Client: The target is a RelE/StbE family mRNA interferase toxin from Microcystis aeruginosa: MQFSLILSARVTEQLNSLPLKTRDRYCKAFYLITSLGPEYRSLRTHRYHERGGKLWGSSASMSLRFYWYFQEKKTIVVVRLDSH

The starting nanobody, numbered sequentially, is: EVQLVESGGGLVQAGGSLRLSCAASGSTVFPFVRRWYRQAPGKQRELVASITFDGRIKYVDSVKGRFTISRDNAENTLYLQMNSLKPEDTAVYYCWDQILGVRIEDYWGQGTQVTVSS

Here is the predicted structure of the unmutated complex.
């Protein structure tokens, strides 16, 4: 693993409520981002601006994105899912 | 929190077969990497088989062609099909999961005994 991963409490709850197929797609993307890094091409990582700060956005599929920021010690903190 | 429970061990004659299972508890369980390890008396614990979330599989050379790792994602269960068993396969078998909960952590099962008699 090149990176550590933390899911916010909200993201954890969202994942538990998703259909199994959708949850697996996010989990695969989380495996890829931690093992290969956020620059891995299939993740389509881009800067994402919202009120309160700058995030990164990455894709689990064409319709599934997640938003995260860096913490110290190569840690990725996932704070939002967009599952539509 | 997360518990791993192995089953399917036992006593079997050389040339026989066993199927080990490892069930993971918890509705928030996302196994990134799942492995079987074994430990024979007086020896260090060794990797037997590994499967990643995206389905990449590795085996130790001594079990290639005889053992098959598989999983059922819907039931959060890992399997080890062991065929053509040999006395040197005698060991306690452990499942190991690298699991994403709030963070990535490693978990071990309690182990299941496999005994292969000649």
């Amino acid at each position: 693993m090149q990176f550590s991963l933390i899911l916010s409490a909200r993201v954890t709850e969202q994942l538990n409520s998703l259909p199994l197929k959708t949850r697996d797609r996010y989990c695969k993307a989380f495996y890829l981002i931690t093992s290969l890094g956020p620059e891995y091409r299939s993740l389509r990582t881009h800067r994402y601006h919202e009120r309160g700060g700058k995030l990164w956005g990455s894709s689990a599929s064409m319709s599934l994105r997640f938003y995260w920021y860096f913490q110290e010690k190569k840690t990725i903190v996932v704070v939002r899912l967009d599952s539509h | 929190e997360v518990q791993l429970v192995e089953s399917g061990g036992g006593l079997v004659q050389a040339g026989g077969s066993l199927r080990l299972s490892c069930a993971a508890s918890g509705s928030t369980v996302f196994p990134f990497v799942r492995r079987w390890y074994r430990q024979a008396p007086g020896k260090q614990r060794e990797l037997v088989a590994s499967i990643t979330f995206d389905g990449r599989i590795k085996y130790v050379d001594s079990v290639k062609g005889r053992f098959t790792i598989s999983r059922d994602n819907a039931e959060n269960t890992l399997y080890l099909q062991m065929n053509s068993l040999k006395p040197e396969d005698t060991a306690v078998y452990y499942c190991w999961d690298q699991i994403l909960g709030v963070r990535i952590e490693d978990y071990w099962g309690q182990g299941t005994q496999v005994t292969v008699s000649s």

Consultant: All structures and outcomes here are computed predictions, untested by experiment.

Client: Do F53N and L100W together give the starting binder better affinity?

Consultant: No, far poorer predicted affinity. Originally, binder F53 in CDR2 rests against target C27 and K28, and L100 in CDR3 against target L5, L7 and F30. The variant has no reliable pose. Lost hydrophobic surface at 53 or crowding at 100 could be responsible.

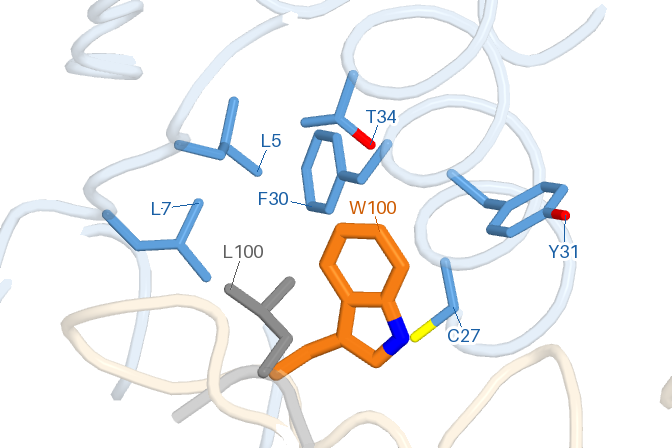
L100W near target L5, L7 and F30, with the old side chain gray, the new orange and target residues blue. Each close-up shows one of several predicted models, with close polar atoms joined by dashes; the discussion ignores those that don't recur across predictions.

Client: Would F30V, F32V and L100I hurt the binder's grip?

Consultant: Yes, predicted binding weakens greatly. In CDR1, binder F30 meets target C27, while F32 covers target M1, F30 and Y31. No convincing placement survives. All three replacements remain hydrophobic, suggesting that size and shape also matter.

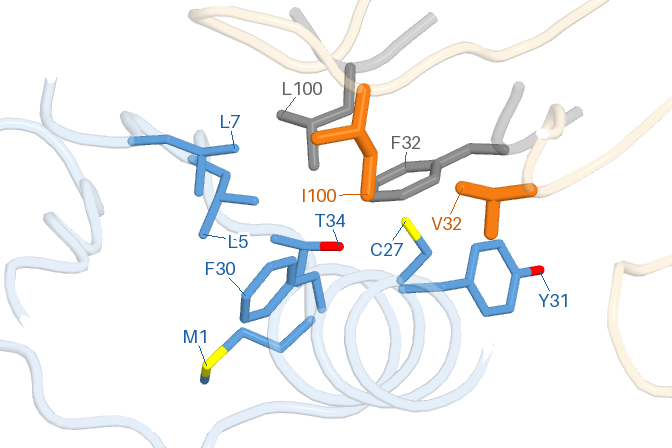
F32V and L100I near target L5, L7, F30 and Y31.

Client: Would it bind better or worse after V102Q?

Consultant: Better, as modelled, making this the incumbent. Either residue at this CDR3 position forms a backbone hydrogen bond with target L7, and binder R56 loses its hydrogen bond to target Y31. The contacts don't explain the gain.

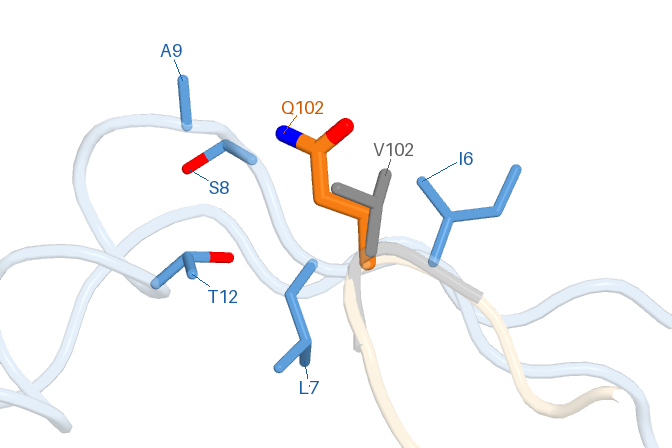
V102Q near target L7, A9 and T12.

Client: Would you expect F32Q to destabilise the complex?

Consultant: Yes, the complex is likely destabilised. Glutamine only grazes target C27, F30 and Y31, where phenylalanine sat against M1, F30 and Y31. Binder V33 gains contact with Y31, but that apparently cannot replace an aromatic ring on this hydrophobic patch.

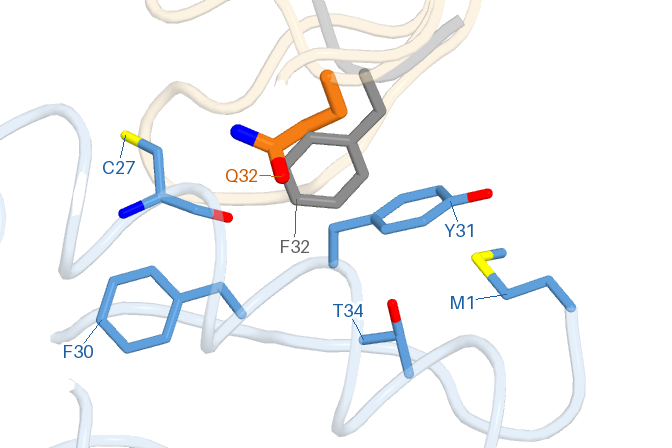
F32Q near target M1, C27, F30 and Y31.

Client: Is the F30L, D54S and I104N variant an improvement or a regression?

Consultant: A large predicted regression. In the incumbent, binder F30 lies against target R23 and C27, D54 brushes target K28, and I104 in CDR3 contacts target M1, L5 and T34. The variant's pose is uncertain. Losing a ring or placing an amide among nonpolar groups might each be costly.

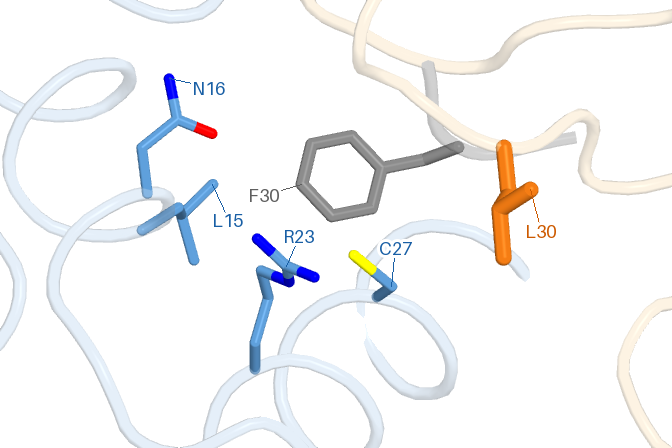
F30L near target R23 and C27, with the variant laid onto the earlier pose.

Client: With T28A, F30E and Q102W, does it bind less or more avidly?

Consultant: Much less avidly, by prediction, with no dependable pose. Binder T28 only skims target N16 and R23, and tryptophan can in principle keep Q102's backbone bond. That makes the charge replacing binder F30's ring a plausible culprit, though nothing isolates it.

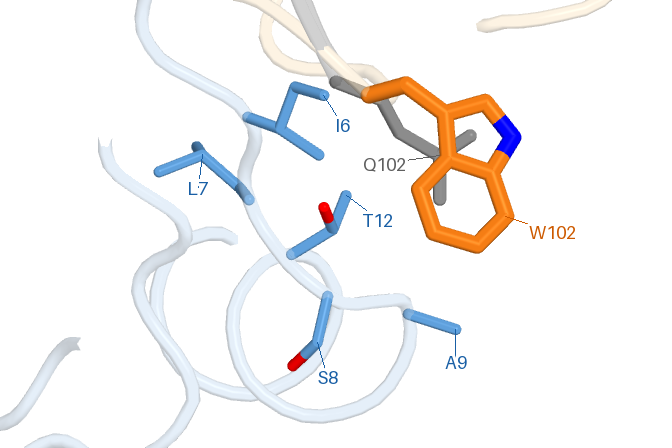
Q102W near target L7, A9 and T12.

Client: Do G101Y, R103L and I104T give better affinity than the incumbent's?

Consultant: No, far poorer computed affinity. Binder G101 lightly touches target L7, R103 leans on target I6, and I104 covers target M1, L5 and T34. The variant finds no clear placement. Replacing flexible glycine and trimming isoleucine may disturb how CDR3 follows this target strand.

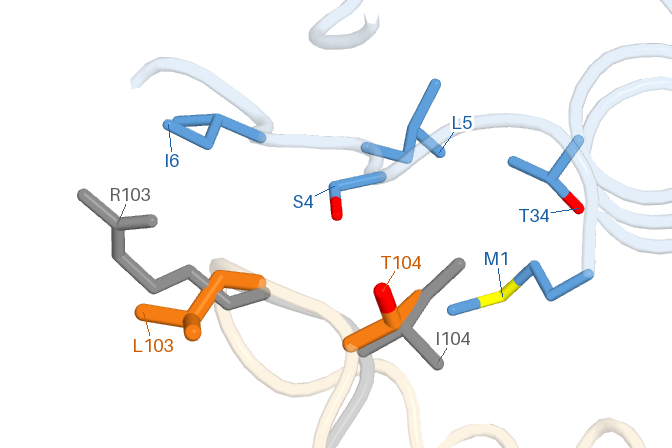
I104T and R103L near target M1, L5, I6 and T34.

Client: Would F53I with Q98R hurt its grip?

Consultant: No, predicted grip improves, and both edits are carried forward. Binder I53 keeps target C27 and K28 and adds Y31, while binder R56 regains its hydrogen bond to Y31. In CDR3, R98 has less contact with target M1 than Q98 had. Isoleucine may fit the helix better, but the edits' contributions cannot be separated.

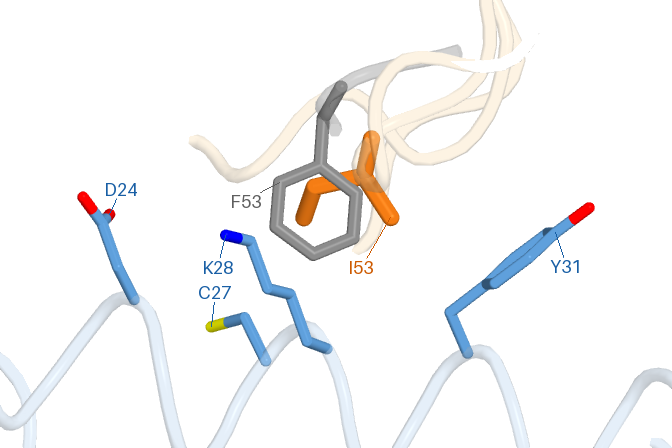
F53I near target C27, K28 and Y31.

Client: Would it bind better or worse after F32K and V33M?

Consultant: Much worse, the predictions say, without a trustworthy pose. Binder F32 sits on target F30 and Y31, and V33 just reaches Y31. Lysine would bring charge onto aromatic surface, which fits the earlier glutamine result, although methionine may contribute.

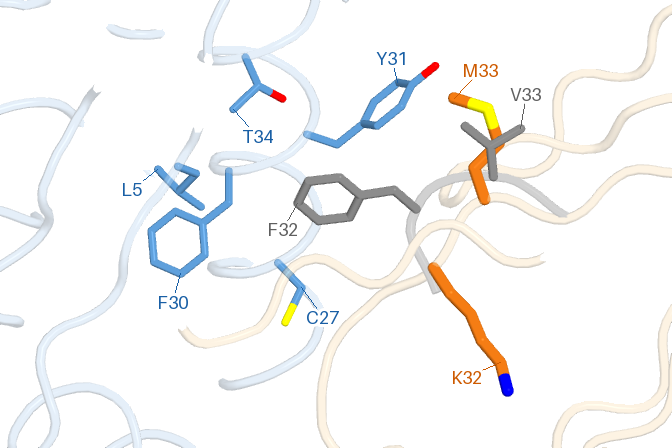
F32K and V33M near target F30 and Y31.

Client: Would you expect P31Y to destabilise the complex?

Consultant: No, stability likely stays the same, so the incumbent stands. Neither proline nor tyrosine makes lasting target contact from this CDR1 position, which presumably explains the tolerance.

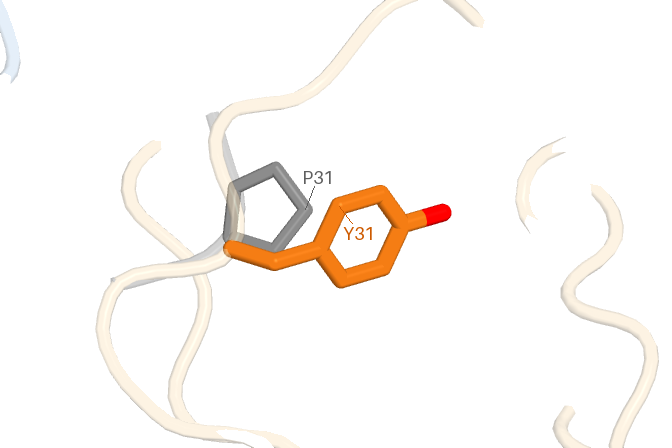
P31Y, with no target residue close enough to draw.

Client: Is V29I an improvement or a regression?

Consultant: Neither; its predicted binding is on par, and it isn't kept. Binder V29 has no consistent contact, and the larger isoleucine only brushes target N16 and C27, apparently too little to matter.

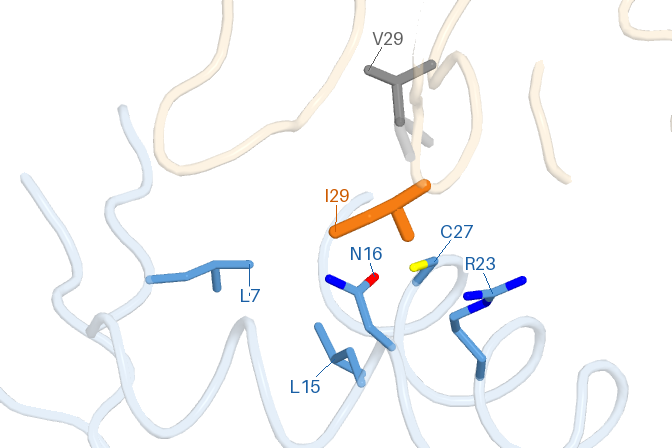
V29I near target N16 and C27.

Client: Does the D54E and Q102L variant bind less or more avidly?

Consultant: Less avidly, as modelled. Binder E54 keeps the aspartate's contact with target Y31 and adds L32, while L102 keeps the backbone bond and adds target T12. However, binder R56 loses its bond to target Y31, and R103 its contact with target I6. Those losses may outweigh the additions.

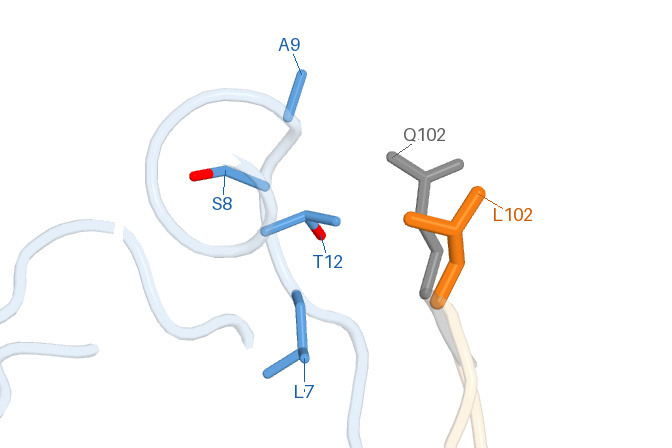
Q102L near target L7 and T12.

Client: Does T28I give better affinity?

Consultant: No, about equal predicted affinity, leaving the incumbent unchanged. Both side chains merely skim target N16 at the edge of CDR1, so the added hydrophobic surface seems unused.

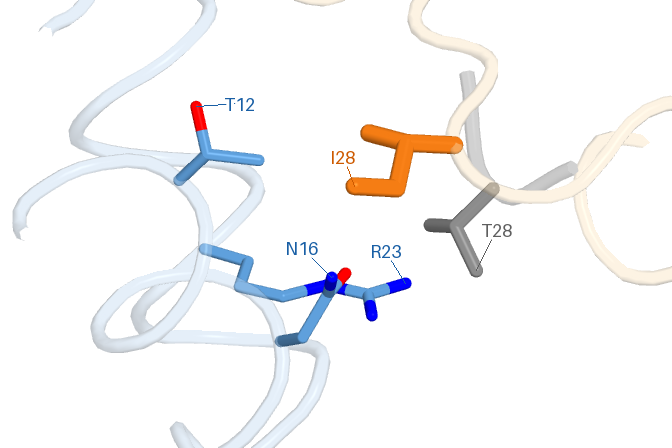
T28I near target N16.

Client: Would T28I, V29I and R56S together hurt its grip?

Consultant: No, modelled grip improves, and this becomes the incumbent. Binder I28 still skims target N16, but I29 now nestles against target T12, L15 and R23. Binder F30 gains target L20, and F32 gains target C27, while S56 gives up the bond to target Y31. CDR1 seems to settle more closely. Neither isoleucine helped alone and R56S has no round of its own, so the credit stays with the combination.

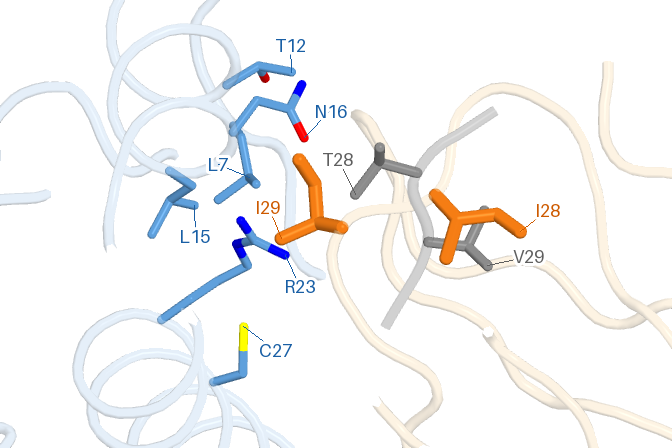
V29I and T28I near target T12, L15, N16 and R23.

Client: Would it bind better or worse after V33F, I53T and L100N?

Consultant: Far worse, in prediction, with no settled pose. Binder V33 was only grazing target Y31, but I53 covered target C27, K28 and Y31, and L100 covered target L5, L7 and F30. Polar replacements probably suit both patches poorly, and phenylalanine could add crowding.

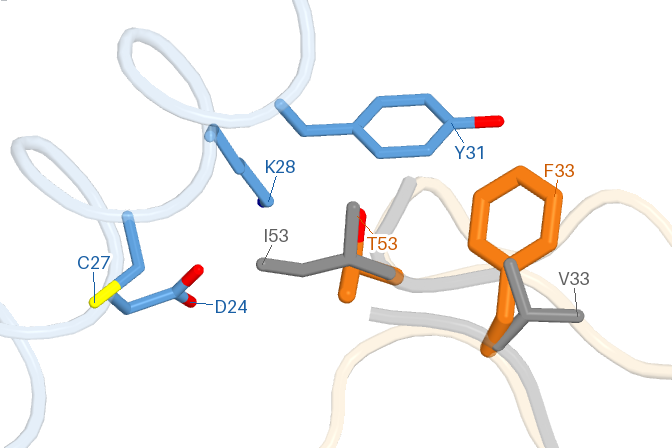
I53T and V33F near target C27, K28 and Y31, with the variant laid onto the earlier pose.

Client: Would you expect I53R with L100D to destabilise the complex?

Consultant: Yes, it is likely destabilised severely, and no credible pose emerges. Arginine would put positive charge beside target K28, and aspartate negative charge among target L5, L7 and F30. Either could plausibly spoil the hydrophobic packing.

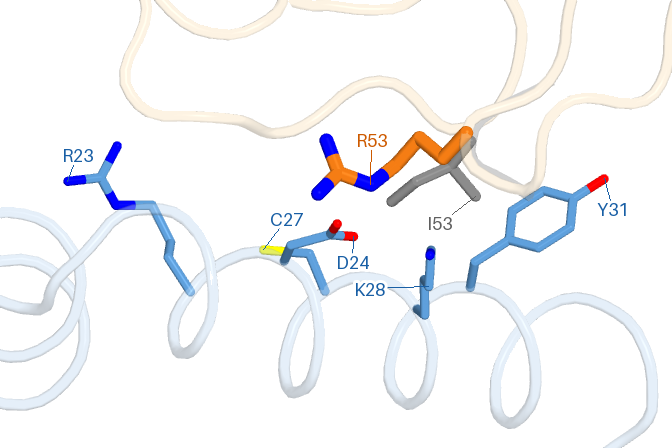
I53R near target C27, K28 and Y31, with the variant laid onto the earlier pose.

Client: Which design is best overall?

Consultant: The one carrying T28I, V29I, F53I, R56S, Q98R and V102Q, with a confidently modelled interface and far better predicted binding than the start: EVQLVESGGGLVQAGGSLRLSCAASGSIIFPFVRRWYRQAPGKQRELVASITIDGSIKYVDSVKGRFTISRDNAENTLYLQMNSLKPEDTAVYYCWDRILGQRIEDYWGQGTQVTVSS

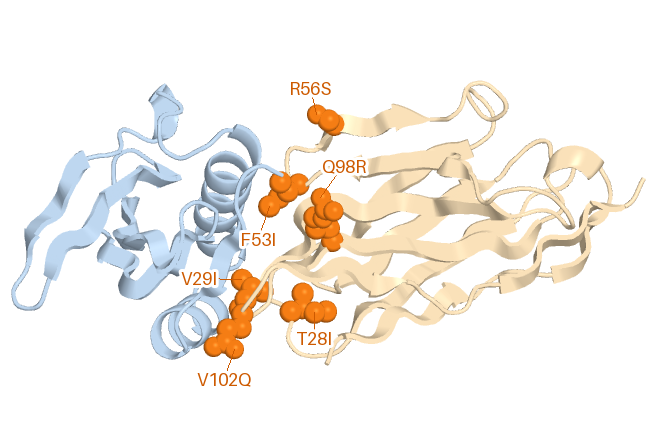
The final complex, with the target pale blue, the binder pale orange and side chains differing from the start as orange spheres.

Client: What does this target want from a binder?

Consultant: The predictions favor hydrophobic cover along its helical face. That means binder I29 against target T12, L15 and R23, binder F30 against target L20, R23, D24 and C27, binder F32 against target C27, F30 and Y31, and binder I53 against target C27, K28 and Y31.

Along the target's strand, they favor binder L100 on target L5, L7 and F30, and binder I104 on target M1, L5 and T34. Between them, Q102 bonds to target L7 through its backbone and R103 rests on target I6.

Binder positions 28 and 31 look tolerant, and R56's hydrogen bond appears dispensable. The predictions disfavor shrinking the rings at binder 30 and 32, reshaping L100, or putting polar or charged residues at 30, 32, 53, 100 or 104. Only F32Q shows such a cost alone; the other warnings are inferred from combined edits.